Designing a nanobody against a ribosome-associated protein from Actinomycetes

Target sequence (possibly one domain of the protein): MGDDGGVKIRDPQPGALPEPEPVPIRDESIRLGQFLKLANLADDGVRARELVTAGDVLVNGRTETRRGRQLTRGDRVTVRGPGGAQSAVVG

Starting nanobody, numbered sequentially rather than by an antibody scheme: QVQLQESGGGLVQAGGSLRLSCAASGSISIGAVHTWYRQAPGKQREWVATMNRLGYAVYASSVEGRFTLSRDNAKNTVYLQMNSLKPEDTAVYYCNLRKLFSRYWGQGTQVTVSS

Predicted structure:
């Protein structure tokens, strides 16, 4: 398991995680910078901008450097970070 | 160390209700994304529902309309209200919390729905 996050493991995890969980949006679309915050792939707007500008954010497997990129349900967002990457799907 | 503790599982007849709780130590639940998964014997783990940072939720089609997520930030607890339970809802239910690049899991709580 590669996702213990530094927490001492007392209980077995139920196996490998499936696909990244959907993170719901309210409207038909959302801007990338807003989604990074909503899905807690970034704590705030400053961090979201830093990640995007540095090329650390992928949308559907391709690097995206525009915070205003519009996302719709089904889009997969991946952020590179310490110890690996984290993903969420617009849901 | 951060711990999640599920509770509220048990045996219930079809048509009944249960409320599962997922209590976090400390305030890590604030701003996090919360997800419930379930796993029945011999099956792959199944996504059930996710609540985003603002408290908006999405549900698997198999539970939509019957299950409701909610959060009490003062108690650092997320709830899964399960109504109109069916035998096919029988599983171990796991809560998951993700904050940035850290994921936290509970031990699971058994839900058994008898006909």
């Amino acid at each position: 398991m590669g996702d213990d996050g530094g927490v001492k493991i007392r209980d077995p995890q139920p196996g490998a995680l499936p696909e990244p969980e959907p993170v719901p949006i309210r409207d038909e679309s959302i801007r990338l910078g807003q989604f990074l915050k909503l899905a807690n792939l970034a704590d705030d707007g400053v961090r979201a901008r830093e990640l995007v500008t540095a090329g650390d954010v992928l949308v559907n497997g391709r690097t995206e450097t525009r915070r205003g990129r519009q996302l719709t349900r089904g889009d997969r967002v991946t952020v590179r970070g310490p110890g690996g990457a984290q993903s969420a799907v617009v849901g | 160390q951060v711990q999640l503790q599920e509770s509220g599982g048990g045996l219930v007849q079809a048509g009944g209700s249960l409320r599962l709780s997922c209590a976090a130590s400390g305030s890590i639940s604030i701003g996090a994304v919360h997800t419930w998964y379930r796993q029945a014997p011999g099956k792959q783990r199944e996504w059930v529902a996710t609540m985003n940072r603002l408290g908006y939720a999405v549900y698997a089609s198999s539970v939509e309309g019957r299950f409701t997520l909610s959060r009490d930030n003062a108690k650092n607890t997320v709830y899964l209200q399960m109504n109109s339970l069916k035998p096919e809802d029988t599983a171990v239910y796991y809560c998951n919390l993700r904050k940035l690049f850290s994921r936290y899991w509970g031990q699971g709580t058994q839900v058994t729905v008898s006909s």

Every structure and outcome below is a computed prediction, and none has been measured in the laboratory.

Round 1. Problem: What do N52F in CDR2 and F101Y in CDR3 do to the starting nanobody? Solution: They are predicted to be very harmful, so the starting design remains the incumbent, the best so far. Binder N52 hydrogen-bonds to the backbone of target P24 and touches target L38, while binder F101 lies against the target's V79 to P82, A85 and Q86. The variant has no reliable binding pose. Either enlarged side chain may crowd its site.

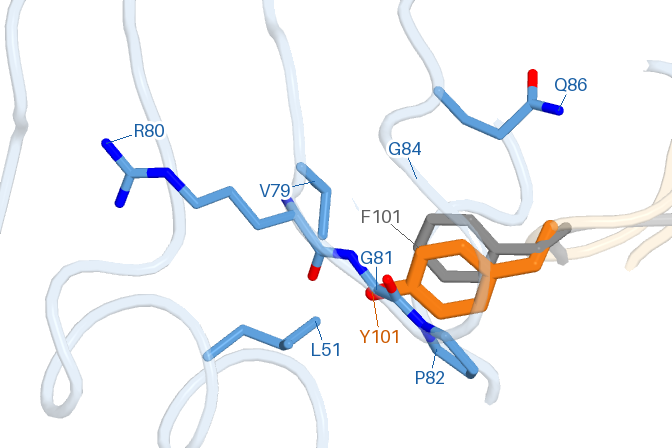
Binder change F101Y, old side chain in gray and new in orange, with target residues including V79, R80, G81 and Q86 in blue. Each close-up shows one of several predicted models, with close polar atoms joined by dashes; the description keeps to bonds found in a majority of the models.

Round 2. Problem: How does the binder fare with Y56L in CDR2 and L100Y in CDR3? Solution: The pair is predicted to be neutral and is not kept. Leucine at 56 retains the contact with target R26 and adds target P24 and I25. Tyrosine at 100 preserves the backbone hydrogen bond with target N40 and still meets target A42 and D43. Losses elsewhere, such as binder W105 against target L17, may offset the gains.

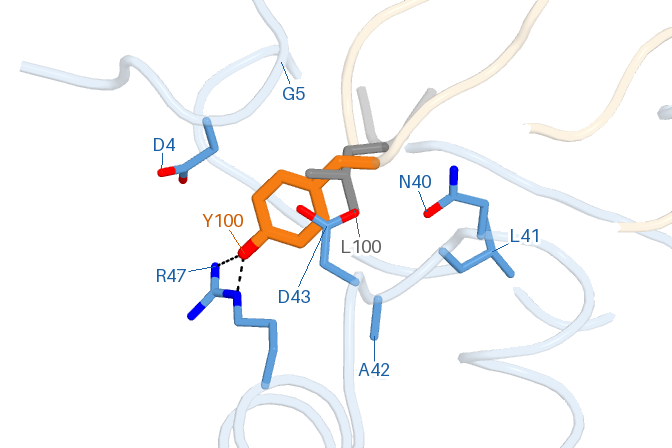
Binder change L100Y with target N40, L41, A42 and D43.

Round 3. Problem: What follows from N52R in CDR2 with R103S in CDR3? Solution: This is predicted to destabilize the complex severely, and the incumbent stands. Binder R103 forms a salt bridge with target E21 and a hydrogen bond to target Q86, which a short, neutral serine is unlikely to replace. Arginine may also be too long for the site at target P24. No dependable pose emerges to separate these explanations.

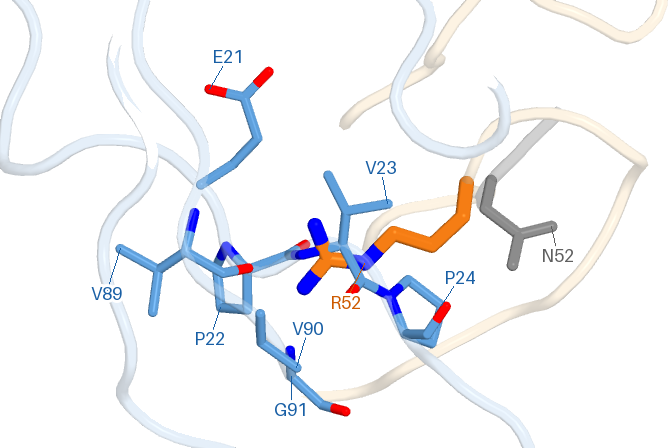
Binder change N52R with target E21, P22, V23 and P24.

Round 4. Problem: What if T50N and S102N put asparagine into both CDR2 and CDR3? Solution: The changes are predicted to impair binding and are dropped. Like threonine, asparagine at 50 rests on target P22 and hydrogen-bonds to its backbone, and binder position 102 has no lasting contact in either form. Binder L100 gains target L41 and binder F101 loses target P82, but this does not clearly explain the decline.

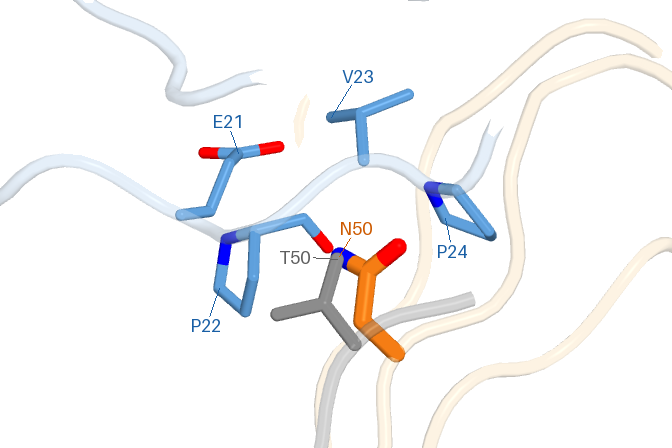
Binder change T50N with target E21 through P24.

Round 5. Problem: What is the effect of R53F in CDR2 and Y104V in CDR3? Solution: It is predicted to be strongly deleterious, leaving the incumbent in place. Binder R53 hydrogen-bonds to the target backbone at K37, L38, A42 and D43, whereas binder Y104 has no persistent partner. The variant cannot be placed with confidence. A rigid ring may fit poorly at 53, or the tyrosine may be needed to support CDR3.

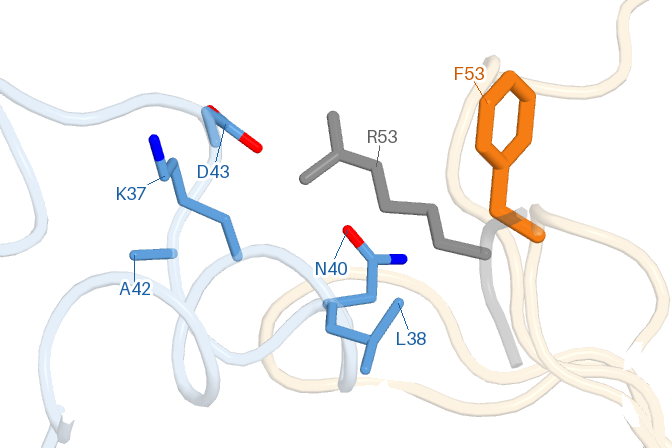
Binder change R53F with target K37, L38, N40, A42 and D43.

Round 6. Problem: How do L54E and A57T, both in CDR2, affect the design? Solution: They are predicted to be beneficial, and the variant becomes the incumbent. Glutamate at 54 touches target L38 as leucine does, and binder position 57 still only grazes target P24. Binder T50 gains contact with that proline, while binder R45 stops packing against target L17. These small differences leave the benefit unexplained.

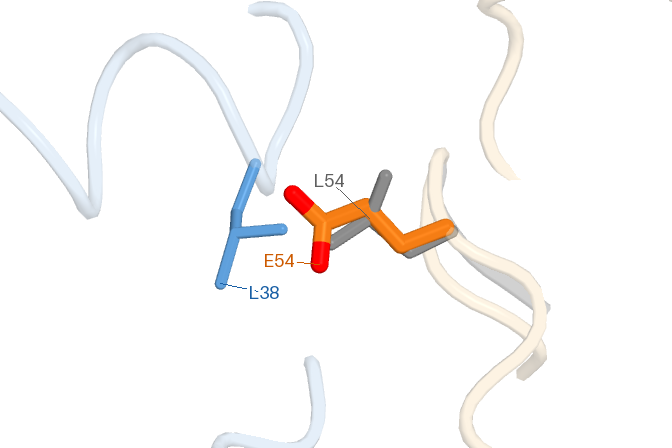
Binder change L54E with target L38.

Round 7. Problem: What comes of A32G in CDR1 together with R53V in CDR2? Solution: The pair is predicted to improve binding and is carried forward. Valine gives up arginine's hydrogen bonds to target K37, A42 and D43, but keeps the backbone bond with target L38 and the packing against target L38 and N40. A compact side chain therefore seems sufficient at this helix end. Binder position 32 only brushes target N40 before and after, and neither change can be credited alone.

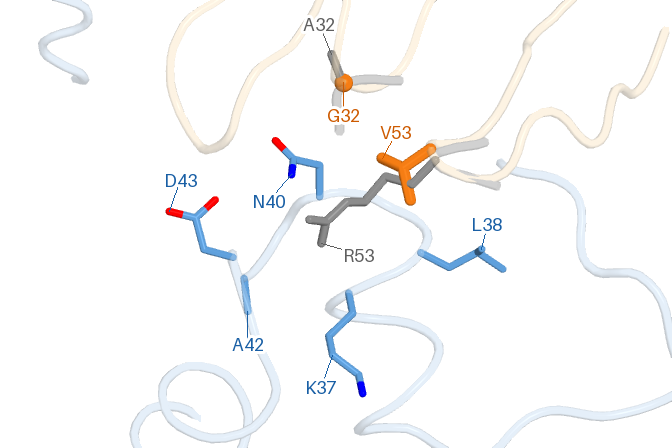
Binder changes R53V and A32G with target K37, L38, N40, A42 and D43.

Round 8. Problem: What happens with H34T in CDR1 and Y56W in CDR2? Solution: Together they are predicted to stabilize the complex, giving a new incumbent. Tyrosine at 56 touches target P24 and R26; tryptophan also reaches target I25 and L38, and the pose shifts. Its broader ring plausibly bridges the target's strand and helix. Binder position 34 makes no steady contact either way, though it could contribute indirectly.

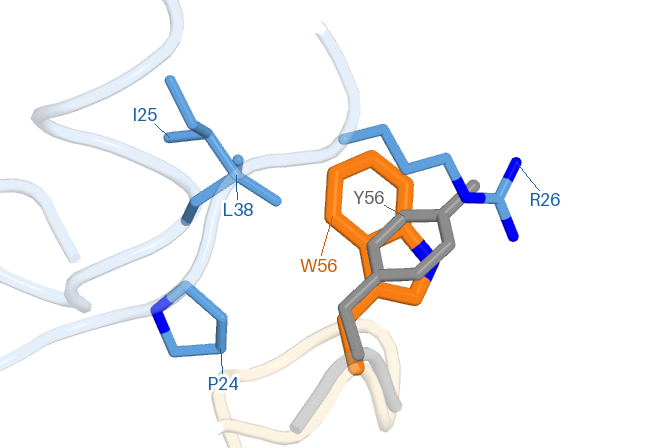
Binder change Y56W with target P24, I25, R26 and L38.

Round 9. Problem: How does the incumbent respond to V33I in CDR1 and T57Y in CDR2? Solution: The changes are predicted to impair binding greatly and are discarded. Binder V33 sits against target E21 and A39; isoleucine leaves the glutamate and adds target V23 and N40. Tyrosine at 57, like threonine, hardly reaches target P24. The extra bulk may disturb the fit, but the contacts do not explain so large a drop.

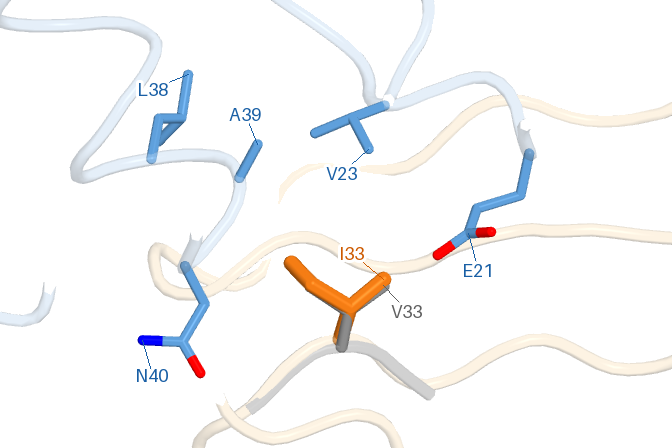
Binder change V33I with target E21, V23, A39 and N40.

Round 10. Problem: What about reverting CDR2 with W56Y while making L100T in CDR3? Solution: This is predicted to be harmful, so the incumbent holds. Tyrosine loses target I25 and L38. Threonine hydrogen-bonds to target N40 and D43, but leucine's backbone-to-backbone bond with that asparagine disappears. The pose shifts, and binder F101 leaves target V79, R80 and G81. The new polar contacts apparently do not repay the lost packing.

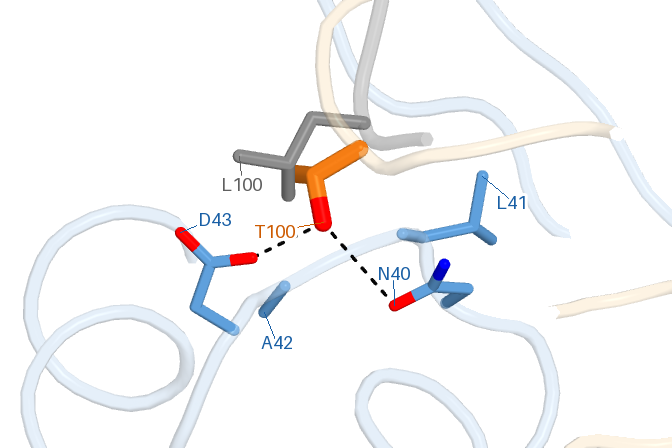
Binder change L100T with target N40 through D43.

Round 11. Problem: What do the charge changes E54R in CDR2 and K99Q in CDR3 bring? Solution: They are predicted to be harmless, with no gain to displace the incumbent. Binder position 54 still leans on target L38, and binder position 99 still just skims target N40. Since leucine, glutamate and arginine all make the same contact at 54, its charge probably matters little.

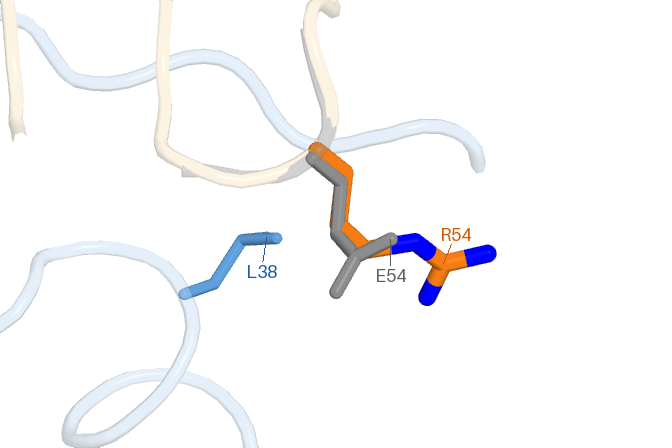
Binder change E54R with target L38.

Round 12. Problem: What if E54R is paired with R98D in CDR3? Solution: The combination is predicted to be highly deleterious and is set aside. Binder R98 forms a salt bridge with target E21 and hydrogen-bonds to the backbone of target A39 and N40. The variant finds no convincing pose. Because E54R is tolerated in round 11, the likely cause is aspartate, which cannot donate those bonds and brings a negative charge toward the target's glutamate.

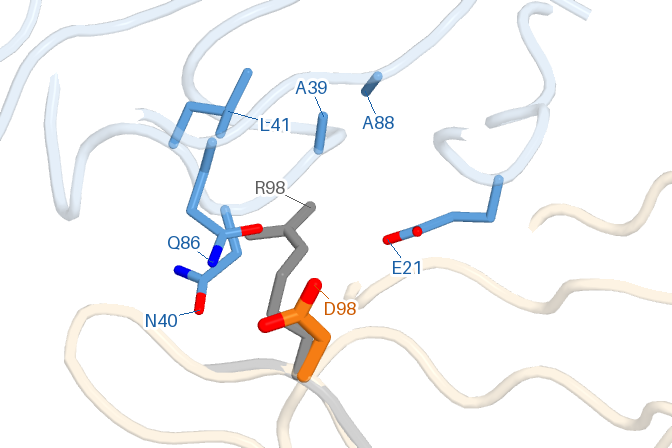
Binder change R98D with target E21, A39, N40, L41 and Q86.

Round 13. Problem: Where do T35Y in CDR1 and F101V in CDR3 lead? Solution: They are predicted to destabilize the complex, and neither is kept. Tyrosine at 35 makes fuller contact with target E21. Valine, however, loses all of phenylalanine's packing against target V79 to G81 and G84 to Q86, making only a backbone hydrogen bond to the glutamine. Binder R98 and R103 also lose hydrogen bonds, so both the missing ring and disturbed arginines may contribute.

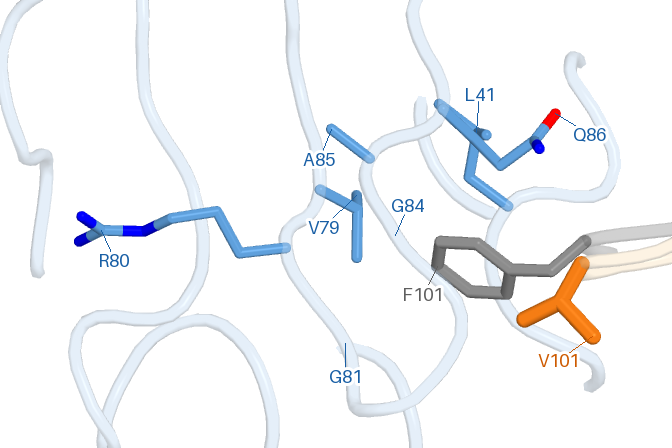
Binder change F101V with target V79, R80, G81, A85 and Q86.

Round 14. Problem: How do T50A in CDR2 and F101Y in CDR3 compare with the incumbent? Solution: The pair is predicted to be deleterious and is not adopted. Alanine still touches target P22 but lacks the hydroxyl that bonds to its backbone. Tyrosine at 101 meets only target G81 and P82, suggesting that its added hydroxyl keeps the ring from seating as phenylalanine does. Either loss could be responsible.

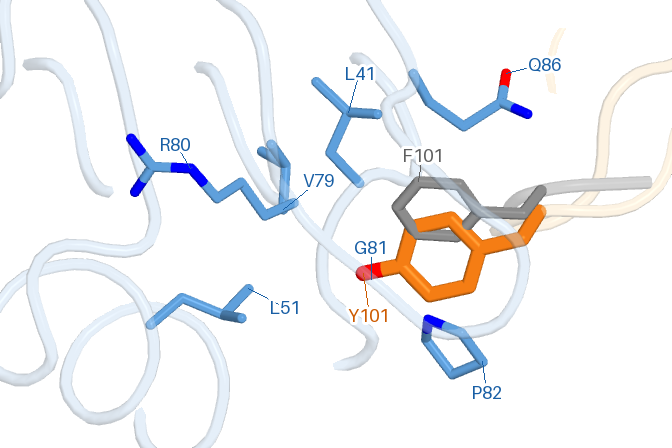
Binder change F101Y with target V79, R80, G81, P82 and Q86.

Round 15. Problem: What results from N52S in CDR2 and N96R in CDR3? Solution: They are predicted to be very harmful, and the incumbent stays. Serine keeps contact with target P24 and L38 but loses the hydrogen bond to the proline's backbone, probably because it is shorter. Binder position 96, previously unengaged, gains a salt bridge to target E21 while binder R103 loses its own, so the new arginine seems merely to displace an existing partner.

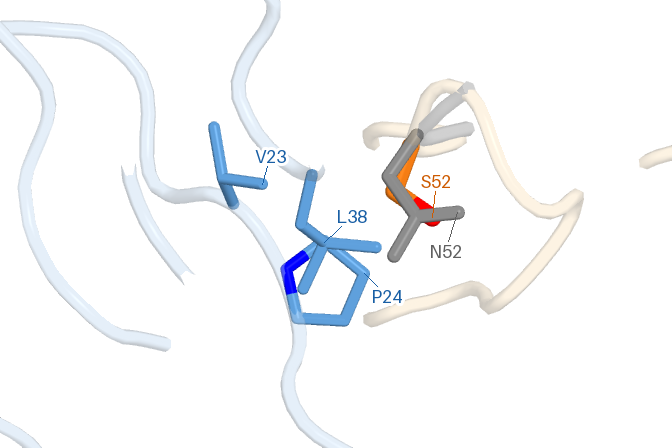
Binder change N52S with target V23, P24 and L38.

Round 16. Problem: What happens when T50L in CDR2 accompanies R103Y in CDR3? Solution: This is predicted to impair binding severely and is not carried forward. Leucine cannot supply threonine's hydrogen bond to target P22, and tyrosine has no positive charge to pair with target E21. Both are plausible causes, but the variant has no trustworthy pose in which to check them.

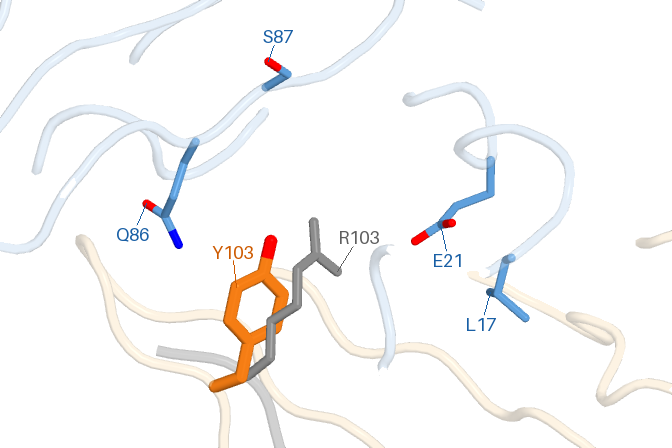
Binder change R103Y with target L17, E21, Q86 and S87.

Round 17. Problem: How does the design fare with N52E in CDR2 and F101I in CDR3? Solution: The changes are predicted to destabilize the complex greatly, so the incumbent is retained. No well-defined pose is found. Glutamate cannot donate asparagine's hydrogen bond to the backbone of target P24, and branched isoleucine may be a poor substitute for a flat ring against target V79 to G81.

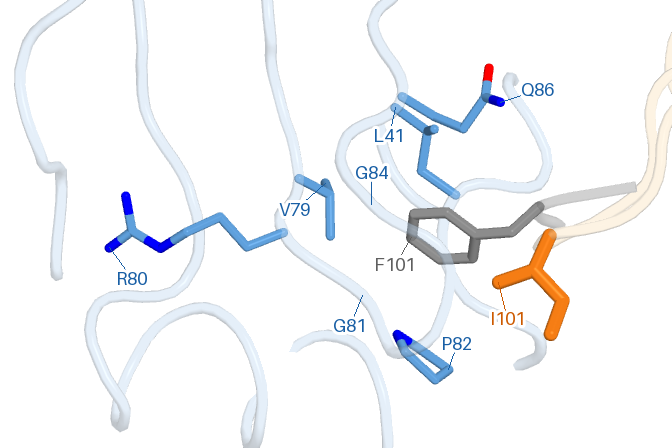
Binder change F101I with target V79, R80, G81 and Q86.

The best design overall comes from round 8. It carries A32G, H34T, R53V, L54E, Y56W and A57T, which together are predicted to improve binding greatly over the start.

Final sequence: QVQLQESGGGLVQAGGSLRLSCAASGSISIGGVTTWYRQAPGKQREWVATMNVEGWTVYASSVEGRFTLSRDNAKNTVYLQMNSLKPEDTAVYYCNLRKLFSRYWGQGTQVTVSS

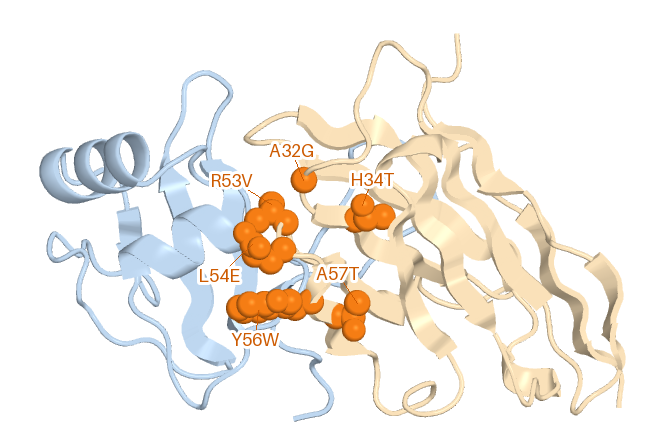
The final complex, with the target in pale blue, the binder in pale orange and the side chains that differ from the start as orange spheres.

For this target, the predictions favor a CDR3 with arginines at 98 and 103 to pair with target E21, phenylalanine at 101 to lie against the target segment from V79 to Q86, and a residue such as leucine or tyrosine at 100 that preserves backbone pairing with target N40. In CDR2 they favor the small hydrogen-bond donors T50 and N52 along the backbone of target P22 and P24, compact valine at 53, and tryptophan at 56 spanning target P24 to R26 and L38. The binder's framework aromatics Y37, W47 and W105 cover target L17 and P22, while binder position 54 appears to accept either charge.

The predictions argue against replacing binder N52, T50 or F101, removing either of the arginines at 98 and 103, adding a rival arginine at 96, or enlarging positions 33 and 57 together. Since the changes come in pairs, each preference for a single position remains an inference.